# Side-chain variants of a minibinder against terminase

This site on terminase posed a problem of mixed chemistry: its helices displayed aromatic and aliphatic side chains among charged and polar ones, so a binder had to cover the former without leaving the latter buried and unpaired. Variants of a 77-residue, two-helix minibinder were each compared with the best design so far, the incumbent. All structures and outcomes were computed, and none was checked by experiment.

Target sequence: MTDKLTQRQEKFVQGLVAGLSQRKAYKEAYNAQKMADSTIDSRASKLLKEYKVNTRYRELLKEFSNRALWSREQAFNEYEWLKNKAKSEIIESGLRSSNFNAFLSALHGMNNSAFRDLELLDEKLRAEISVIKSNIHQETPVKDDKFIEAMSAMVESVWEDEIQKEKP

Starting binder sequence: SKKNLTKEQYAHFWDVSVELRDAAIDILKIVEKKYRETSDKKDRKEQKSAIKQLKAAIAFFANNIKRVERAYDKQYN

Backbone model:
């Protein structure tokens, strides 16, 4: 409830939430440019494990995830408007390259807005996908399990509180 | 843990994928009808290209629907 972090502690957690590595976030927050990287990593790990710092970090992740979902919902809605506009033009005025390209781009924009969160919000998932690729010689057929893992990671980080909304 | 999706979350991903597939199908029907009725070579070439791209999009979204359905069945059935 009360904001008990020092300015440097707050800057560290804000950096992590913005996507910086622990090392980079610590360097910037503590101006540790001359410190050995191994020392930085050790101090950053200890700092993140402190109860107040970890609690603030989790709080900010939830806030960031909620804002990211809101921004993607706005993008989704704008692509949906474009889809509907382009569809109406094709029906009423006939197919042209401009309205067809707008229509198809809007379809993919809606899809990417719905699923894009998985690339932006979960560094752990990205690291796990990279390891899987190197271990299984990732082949061109996209595996259903990886698609579902991406959706699950997004839900864990973003959708858990928002999906419970009922429809009219 | 919380890596499993709720039924509502599966429904959302399913609904989005169905909407996208159906919108592409709607336009495909229109363009296929126009292609059968049109004799102009330039128009037919554009319509044939659009038909090809629409069929690819439909297949992509249909595959997403199947992925969601399989994941739901695996988790709940």
């Amino acid at each position: 409830m009360t904001d008990k972090l020092t300015q440097r502690q707050e800057k560290f957690v804000q950096g992590l939430v913005a996507g910086l590595s622990q090392r980079k976030a610590y360097k910037e927050a503590y101006n540790a440019q001359k410190m050995a990287d191994s020392t930085i990593d050790s101090r950053a790990s200890k700092l993140l494990k402190e109860y107040k710092v970890n609690t603030r970090y989790r709080e900010l992740l939830k806030e960031f995830s909620n804002r990211a979902l809101w921004s993607r919902e706005q993008a989704f809605n704008e692509y949906e408007w474009l889809k509907n506009k382009a569809k109406s033009e094709i029906i009423e005025s006939g197919l042209r390259s401009s309205n067809f390209n707008a229509f198809l781009s809007a379809l993919h924009g809606m899809n990417n807005s719905a699923f894009r969160d998985l690339e932006l919000l979960d560094e752990k998932l990205r690291a796990e996908i990279s390891v899987i690729k190197s271990n299984i010689h990732q082949e061109t057929p996209v595996k259903d399990d990886k698609f579902i893992e991406a959706m699950s990671a997004m839900v864990e980080s973003v959708w858990e509180d928002e999906i419970q909304k009922e429809k009219p | 843990s919380k890596k499993n999706l709720t039924k509502e979350q599966y429904a959302h991903f399913w609904d989005v994928s169905v909407e996208l597939r159906d919108a592409a199908i709607d336009i495909l029907k229109i363009v296929e009808k126009k292609y059968r009725e049109t004799s102009d070579k330039k128009d037919r070439k554009e319509q044939k290209s659009a038909i090809k791209q629409l069929k690819a999009a439909i297949a992509f979204f249909a595959n997403n629907i199947k992925r969601v359905e399989r994941a739901y069945d695996k988790q709940y059935n």

## Round 1: H12->L + E19->L + F60->L + V68->L

These four mutations to leucine gave a predicted loss and were dropped. Binder position 19 gave up its salt bridge to target K83, and position 12 left target W159, which binder L68 met in a shifted pose. Binder L60 made only glancing contacts. The missing charge pair may have mattered, but its effect was not isolated.

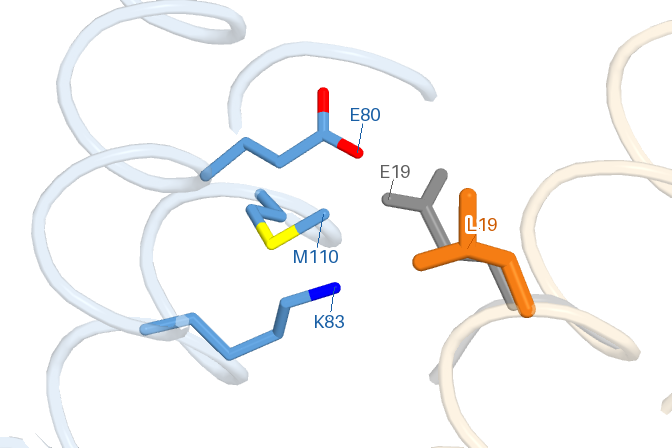
Binder E19->L near target E80, K83 and M110, with the old side chain gray, the new one orange and target residues blue. Each close-up shows one of several predicted models, with close polar atoms joined by dashes; a bond that most other predictions lack is treated as absent in the text.

## Round 2: L5->N + S17->I

L5->N + S17->I was predicted to be neutral and was not kept. The binder's polar N5 lost the packing that leucine had made on target M151, S152 and V155, while I17 settled against target F115 as the pose moved. Hydrophobic contact lost in one place may have been recovered in another.

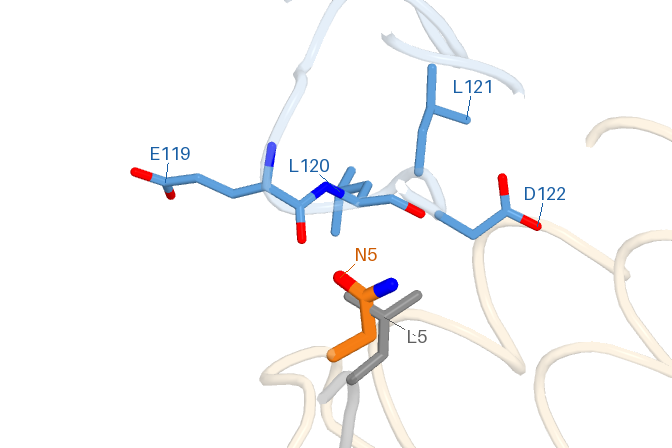
Binder L5->N with target E119, L120, L121 and D122.

## Round 3: K2->N + H12->L + E19->N + R67->V

This set came out level in the prediction, so the incumbent stayed. Binder positions 2 and 12 lost target E160 and W159, respectively, and position 67 moved from target V142 and F147 to L121. Unlike leucine, binder N19 hydrogen-bonded to target K83, perhaps replacing part of the salt bridge's contribution.

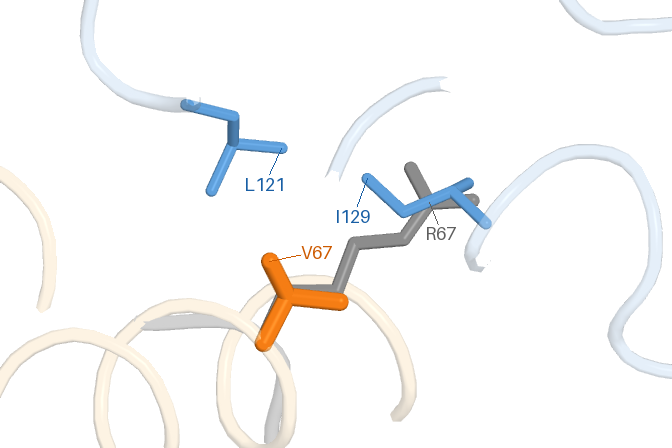
Binder R67->V with target L121 and I129.

## Round 4: K2->R + V16->W + L20->Y + F61->V

The combination was computed to be highly unfavorable and was discarded. No reliable pose emerged. In the incumbent, binder V16 lay on target F76, while L20 and F61 shared target L107 and N111. Two new aromatic rings plausibly overfilled this region, and valine probably lacked the reach of phenylalanine.

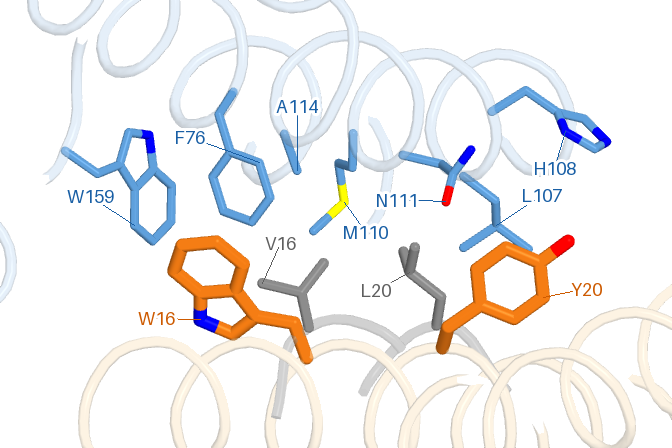
Binder L20->Y and V16->W superposed on the earlier pose, with target F76, L107, M110 and N111 among the residues drawn.

## Round 5: K3->H

K3->H left the modelled interface about as good as before and was not adopted. A backbone hydrogen bond between this binder loop residue and target S152 disappeared, suggesting that it had contributed little.

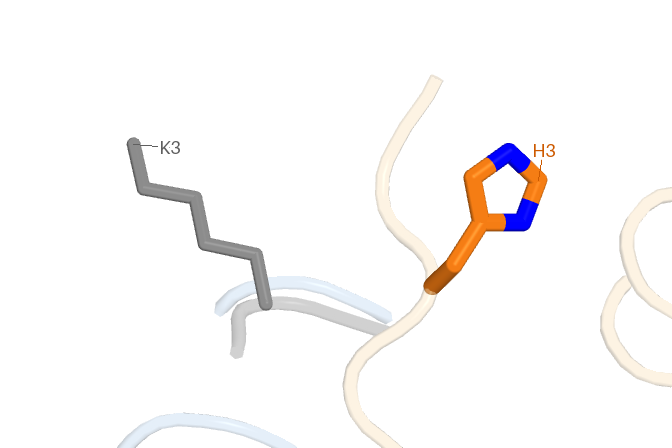
Binder K3->H, with no target residue near enough to draw.

## Round 6: A24->Q

A large predicted loss followed from A24->Q alone, and it was rejected. Alanine, on the binder's first helix, had only grazed target F103 and L107; with glutamine, the binder could not be placed with confidence. The position probably faced a tight, nonpolar space unsuited to a longer, polar side chain.

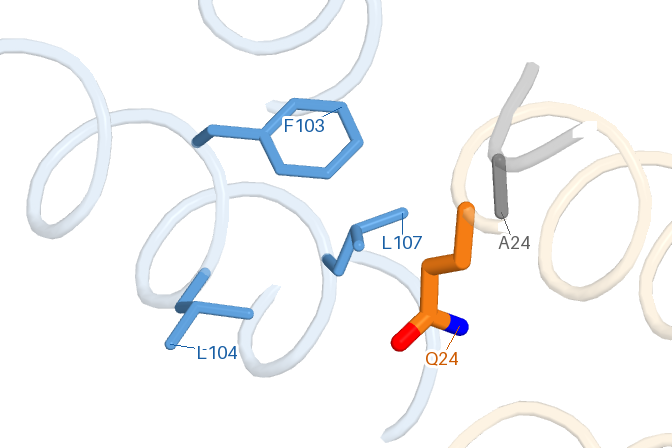
Binder A24->Q beside target F103, L104 and L107.

## Round 7: K3->S + V16->M

K3->S + V16->M brought neither a predicted gain nor a loss and was set aside. Binder M16 kept target F76 and also reached A114 and F115 in a shifted pose, while binder position 3 lost its hydrogen bond to target S152. A longer, flexible side chain thus seemed tolerable at 16.

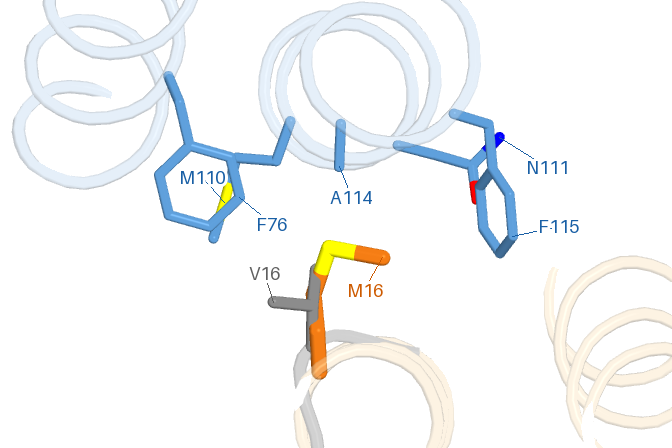
Binder V16->M among target F76, M110, N111, A114 and F115.

## Round 8: L54->R + R67->Y

L54->R + R67->Y came out far behind in the prediction and was dropped. Binder L54 had rested on target F100, and R67 on target V142 and F147; the variant had no dependable pose. Burying a charge against an aromatic patch was a likely cost, although the tyrosine could have contributed.

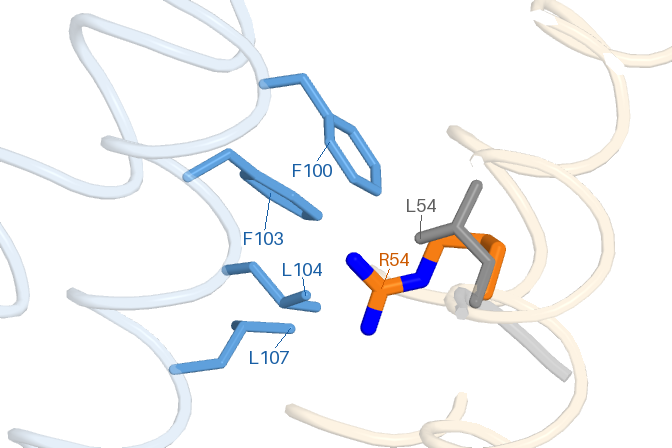
Binder L54->R superposed on the earlier pose, with target F100, F103, L104 and L107.

## Round 9: Y10->M + R70->Y

The computed effect of Y10->M + R70->Y was neutral, leaving the incumbent in place. Binder position 10 had no lasting contact either way, and position 70 lost its salt bridge to target D144. That pair was either dispensable or offset as binder L5 and F13 moved onto target L118.

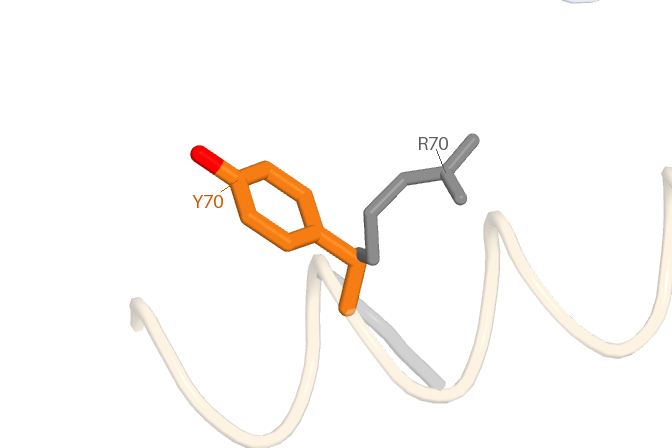
Binder R70->Y, with no target residue within drawing range.

## Round 10: L5->V + A23->I

With L5->V + A23->I the modelled interface deteriorated, and neither mutation was kept. Binder V5 no longer reached target V155. Binder I23 added target K83 and L107 to its F103 contact, but the salt bridges from binder E19 and D26 to target K83 and K87 were lost. The branched side chain may have crowded these neighbors.

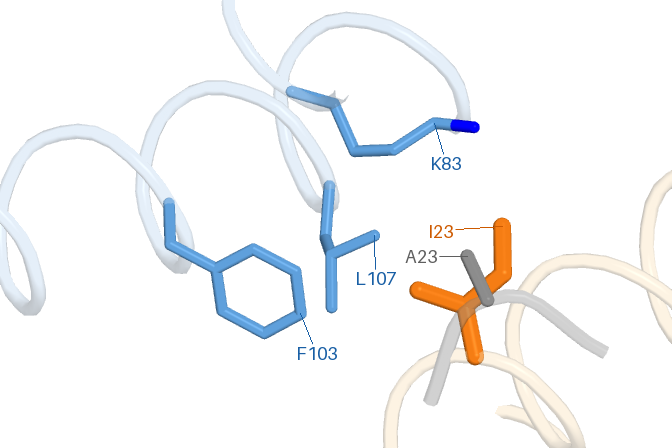
Binder A23->I with target K83, F103 and L107.

## Round 11: K34->Q

K34->Q produced a predicted gain and became the incumbent. Lysine had made no persistent contact from the binder's first helix, whereas glutamine hydrogen-bonded to the backbone of target I90 and L95 and lay against G94. A neutral amide plausibly suited the backbone groups exposed where the target helix gave way to a loop. In the adjusted pose, binder D43 paired with target R96 and binder Q47 and A50 met target L95, although some packing on target K87 and L104 was lost.

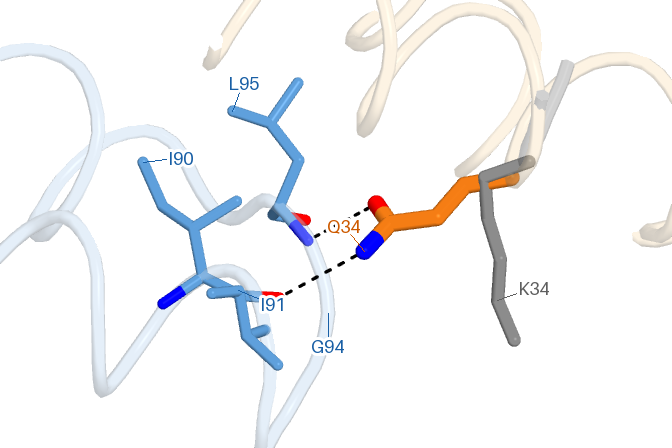
Binder K34->Q with target I90, I91, G94 and L95.

## Round 12: Q34->W

Q34->W tied with the incumbent in the prediction, so glutamine remained. Tryptophan covered target I90, G94 and L95 without the backbone hydrogen bonds. Binder D43 lost target R96, while binder N64 gained a hydrogen bond to target N111. Broad packing could apparently substitute for polar recognition at this loop.

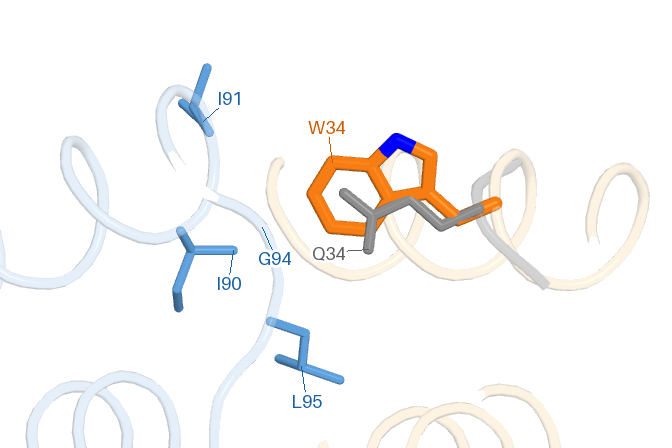
Binder Q34->W with target I90, I91, G94 and L95.

## Round 13: F13->Y + L20->K + V31->A + D43->S

Together these mutations were predicted to be deleterious, and none was retained. Binder Y13 stayed on target F115. Binder K20 hydrogen-bonded to target N111 but brought a charge beside the nonpolar L107 and M110. Binder A31 nearly lost touch with target L95, and S43 lost the pairing with target R96. Any of these changes might have contributed.

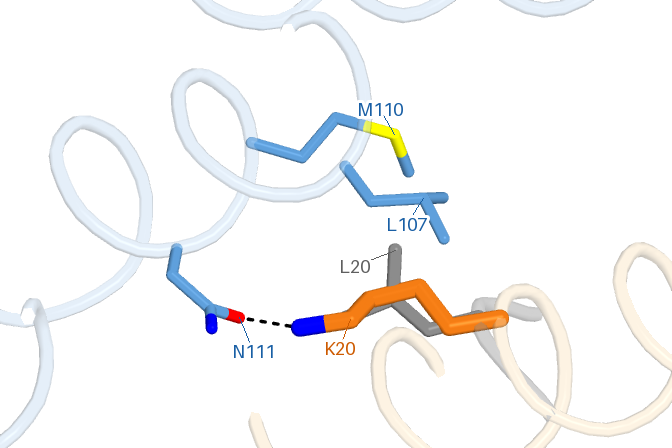
Binder L20->K beside target L107, M110 and N111.

## Round 14: F13->L + I27->V

F13->L + I27->V came out ahead in the prediction, and both were carried forward. Binder F13 had lain on target F115; leucine engaged A114 and L118 as well. Binder V27 kept target K87 and F103 but released I90. The smaller hydrophobic side chains may have let the first helix seat better, though neither was tested alone.

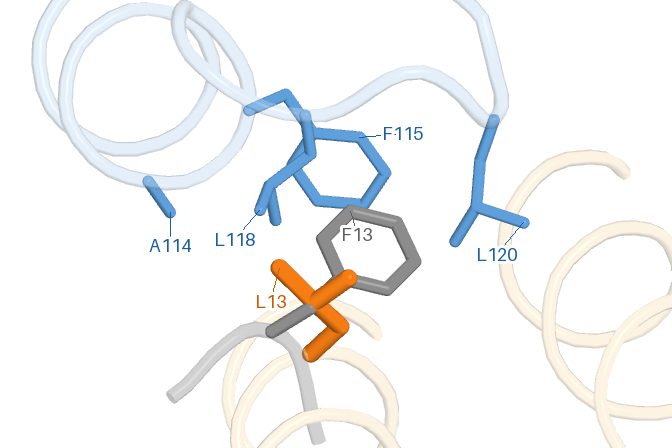
Binder F13->L with target A114, F115, L118 and L120.

## Round 15: A23->L + F60->A

The modelled interface deteriorated sharply with A23->L + F60->A, and the incumbent stood. Binder position 23 exchanged target F103 for K83 and L107, while position 60 still touched target M151. As the pose shifted, binder V16 left target F76, L54 left target F103, and E19 lost its salt bridge to target K83. As in round 10, bulk at 23 was a plausible but unisolated cause.

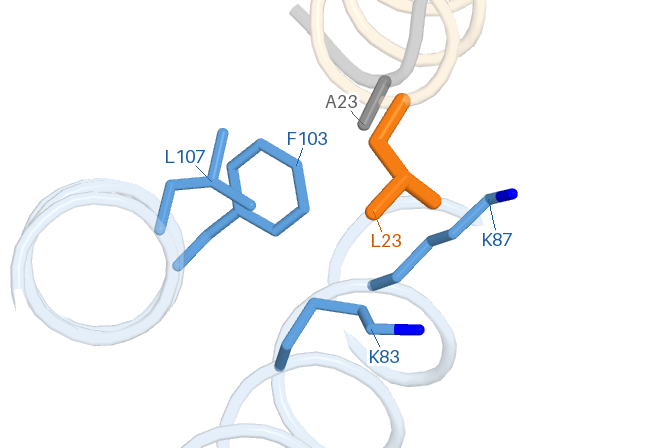
Binder A23->L with target K83, K87, F103 and L107.

## Round 16: R21->P + D26->A + I30->A + A62->G

This combination was computed to be favorable and was adopted whole. Binder A26 gave up the salt bridge to target K87, A30 still met target I91, and P21 and G62 had no stable target partners. The pose moved, bringing binder H12, V16 and E19 onto target F76, F115 and M110, respectively. Smaller side chains may have allowed a closer approach, but the contacts did not fully explain the result, and proline and glycine usually destabilize helices.

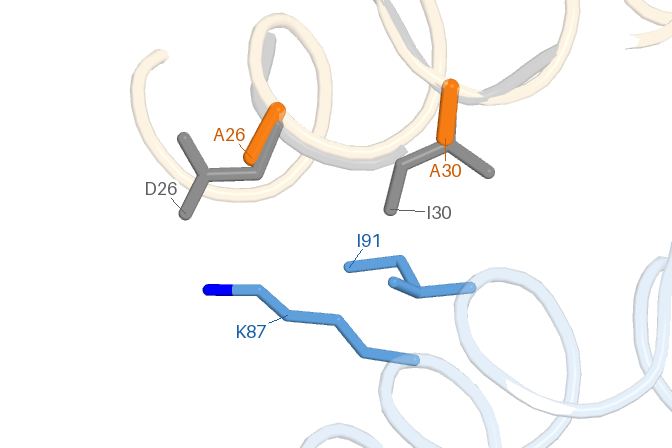
Binder I30->A and D26->A with target K87 and I91.

## The resulting design

The best design overall, from round 16, carried F13->L + R21->P + D26->A + I27->V + I30->A + K34->Q + A62->G. It came out far ahead of the start in the prediction, with a confidently modelled interface.

Final binder sequence: SKKNLTKEQYAHLWDVSVELPDAAIAVLKAVEKQYRETSDKKDRKEQKSAIKQLKAAIAFFGNNIKRVERAYDKQYN

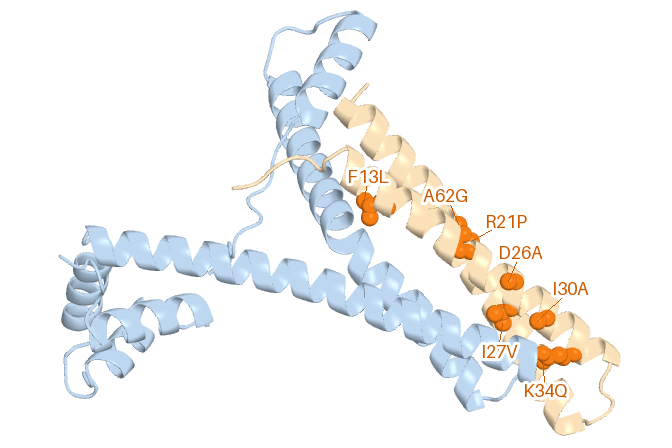
The whole final complex, with the target pale blue, the binder pale orange and side chains that differ from the start as orange spheres.

## What the predictions favored

The predictions favored a hydrophobic binder face of modest side-chain size. On the first helix, L13 and V16 covered target A114 and F115, L20 covered target L107 and M110, and A23 and V27 met target F103. On the second, A50 and L54 covered target F100, and F61 met target L107.

Polar residues fitted where they had partners: binder E19 with target K83, N64 with target N111, and Q34 with the target backbone at I90 and L95. Glutamine at 34 gave the only predicted gain traced to a single mutation, and tryptophan served about equally well. The binder's N-terminal loop and its salt bridge at 70 appeared to matter less.

The clearest thing to avoid was a long polar residue in place of binder A24. Combined mutations also argued, less directly, against bulk at 23, positive charge at 20 or 54, and large aromatics at both 16 and 20.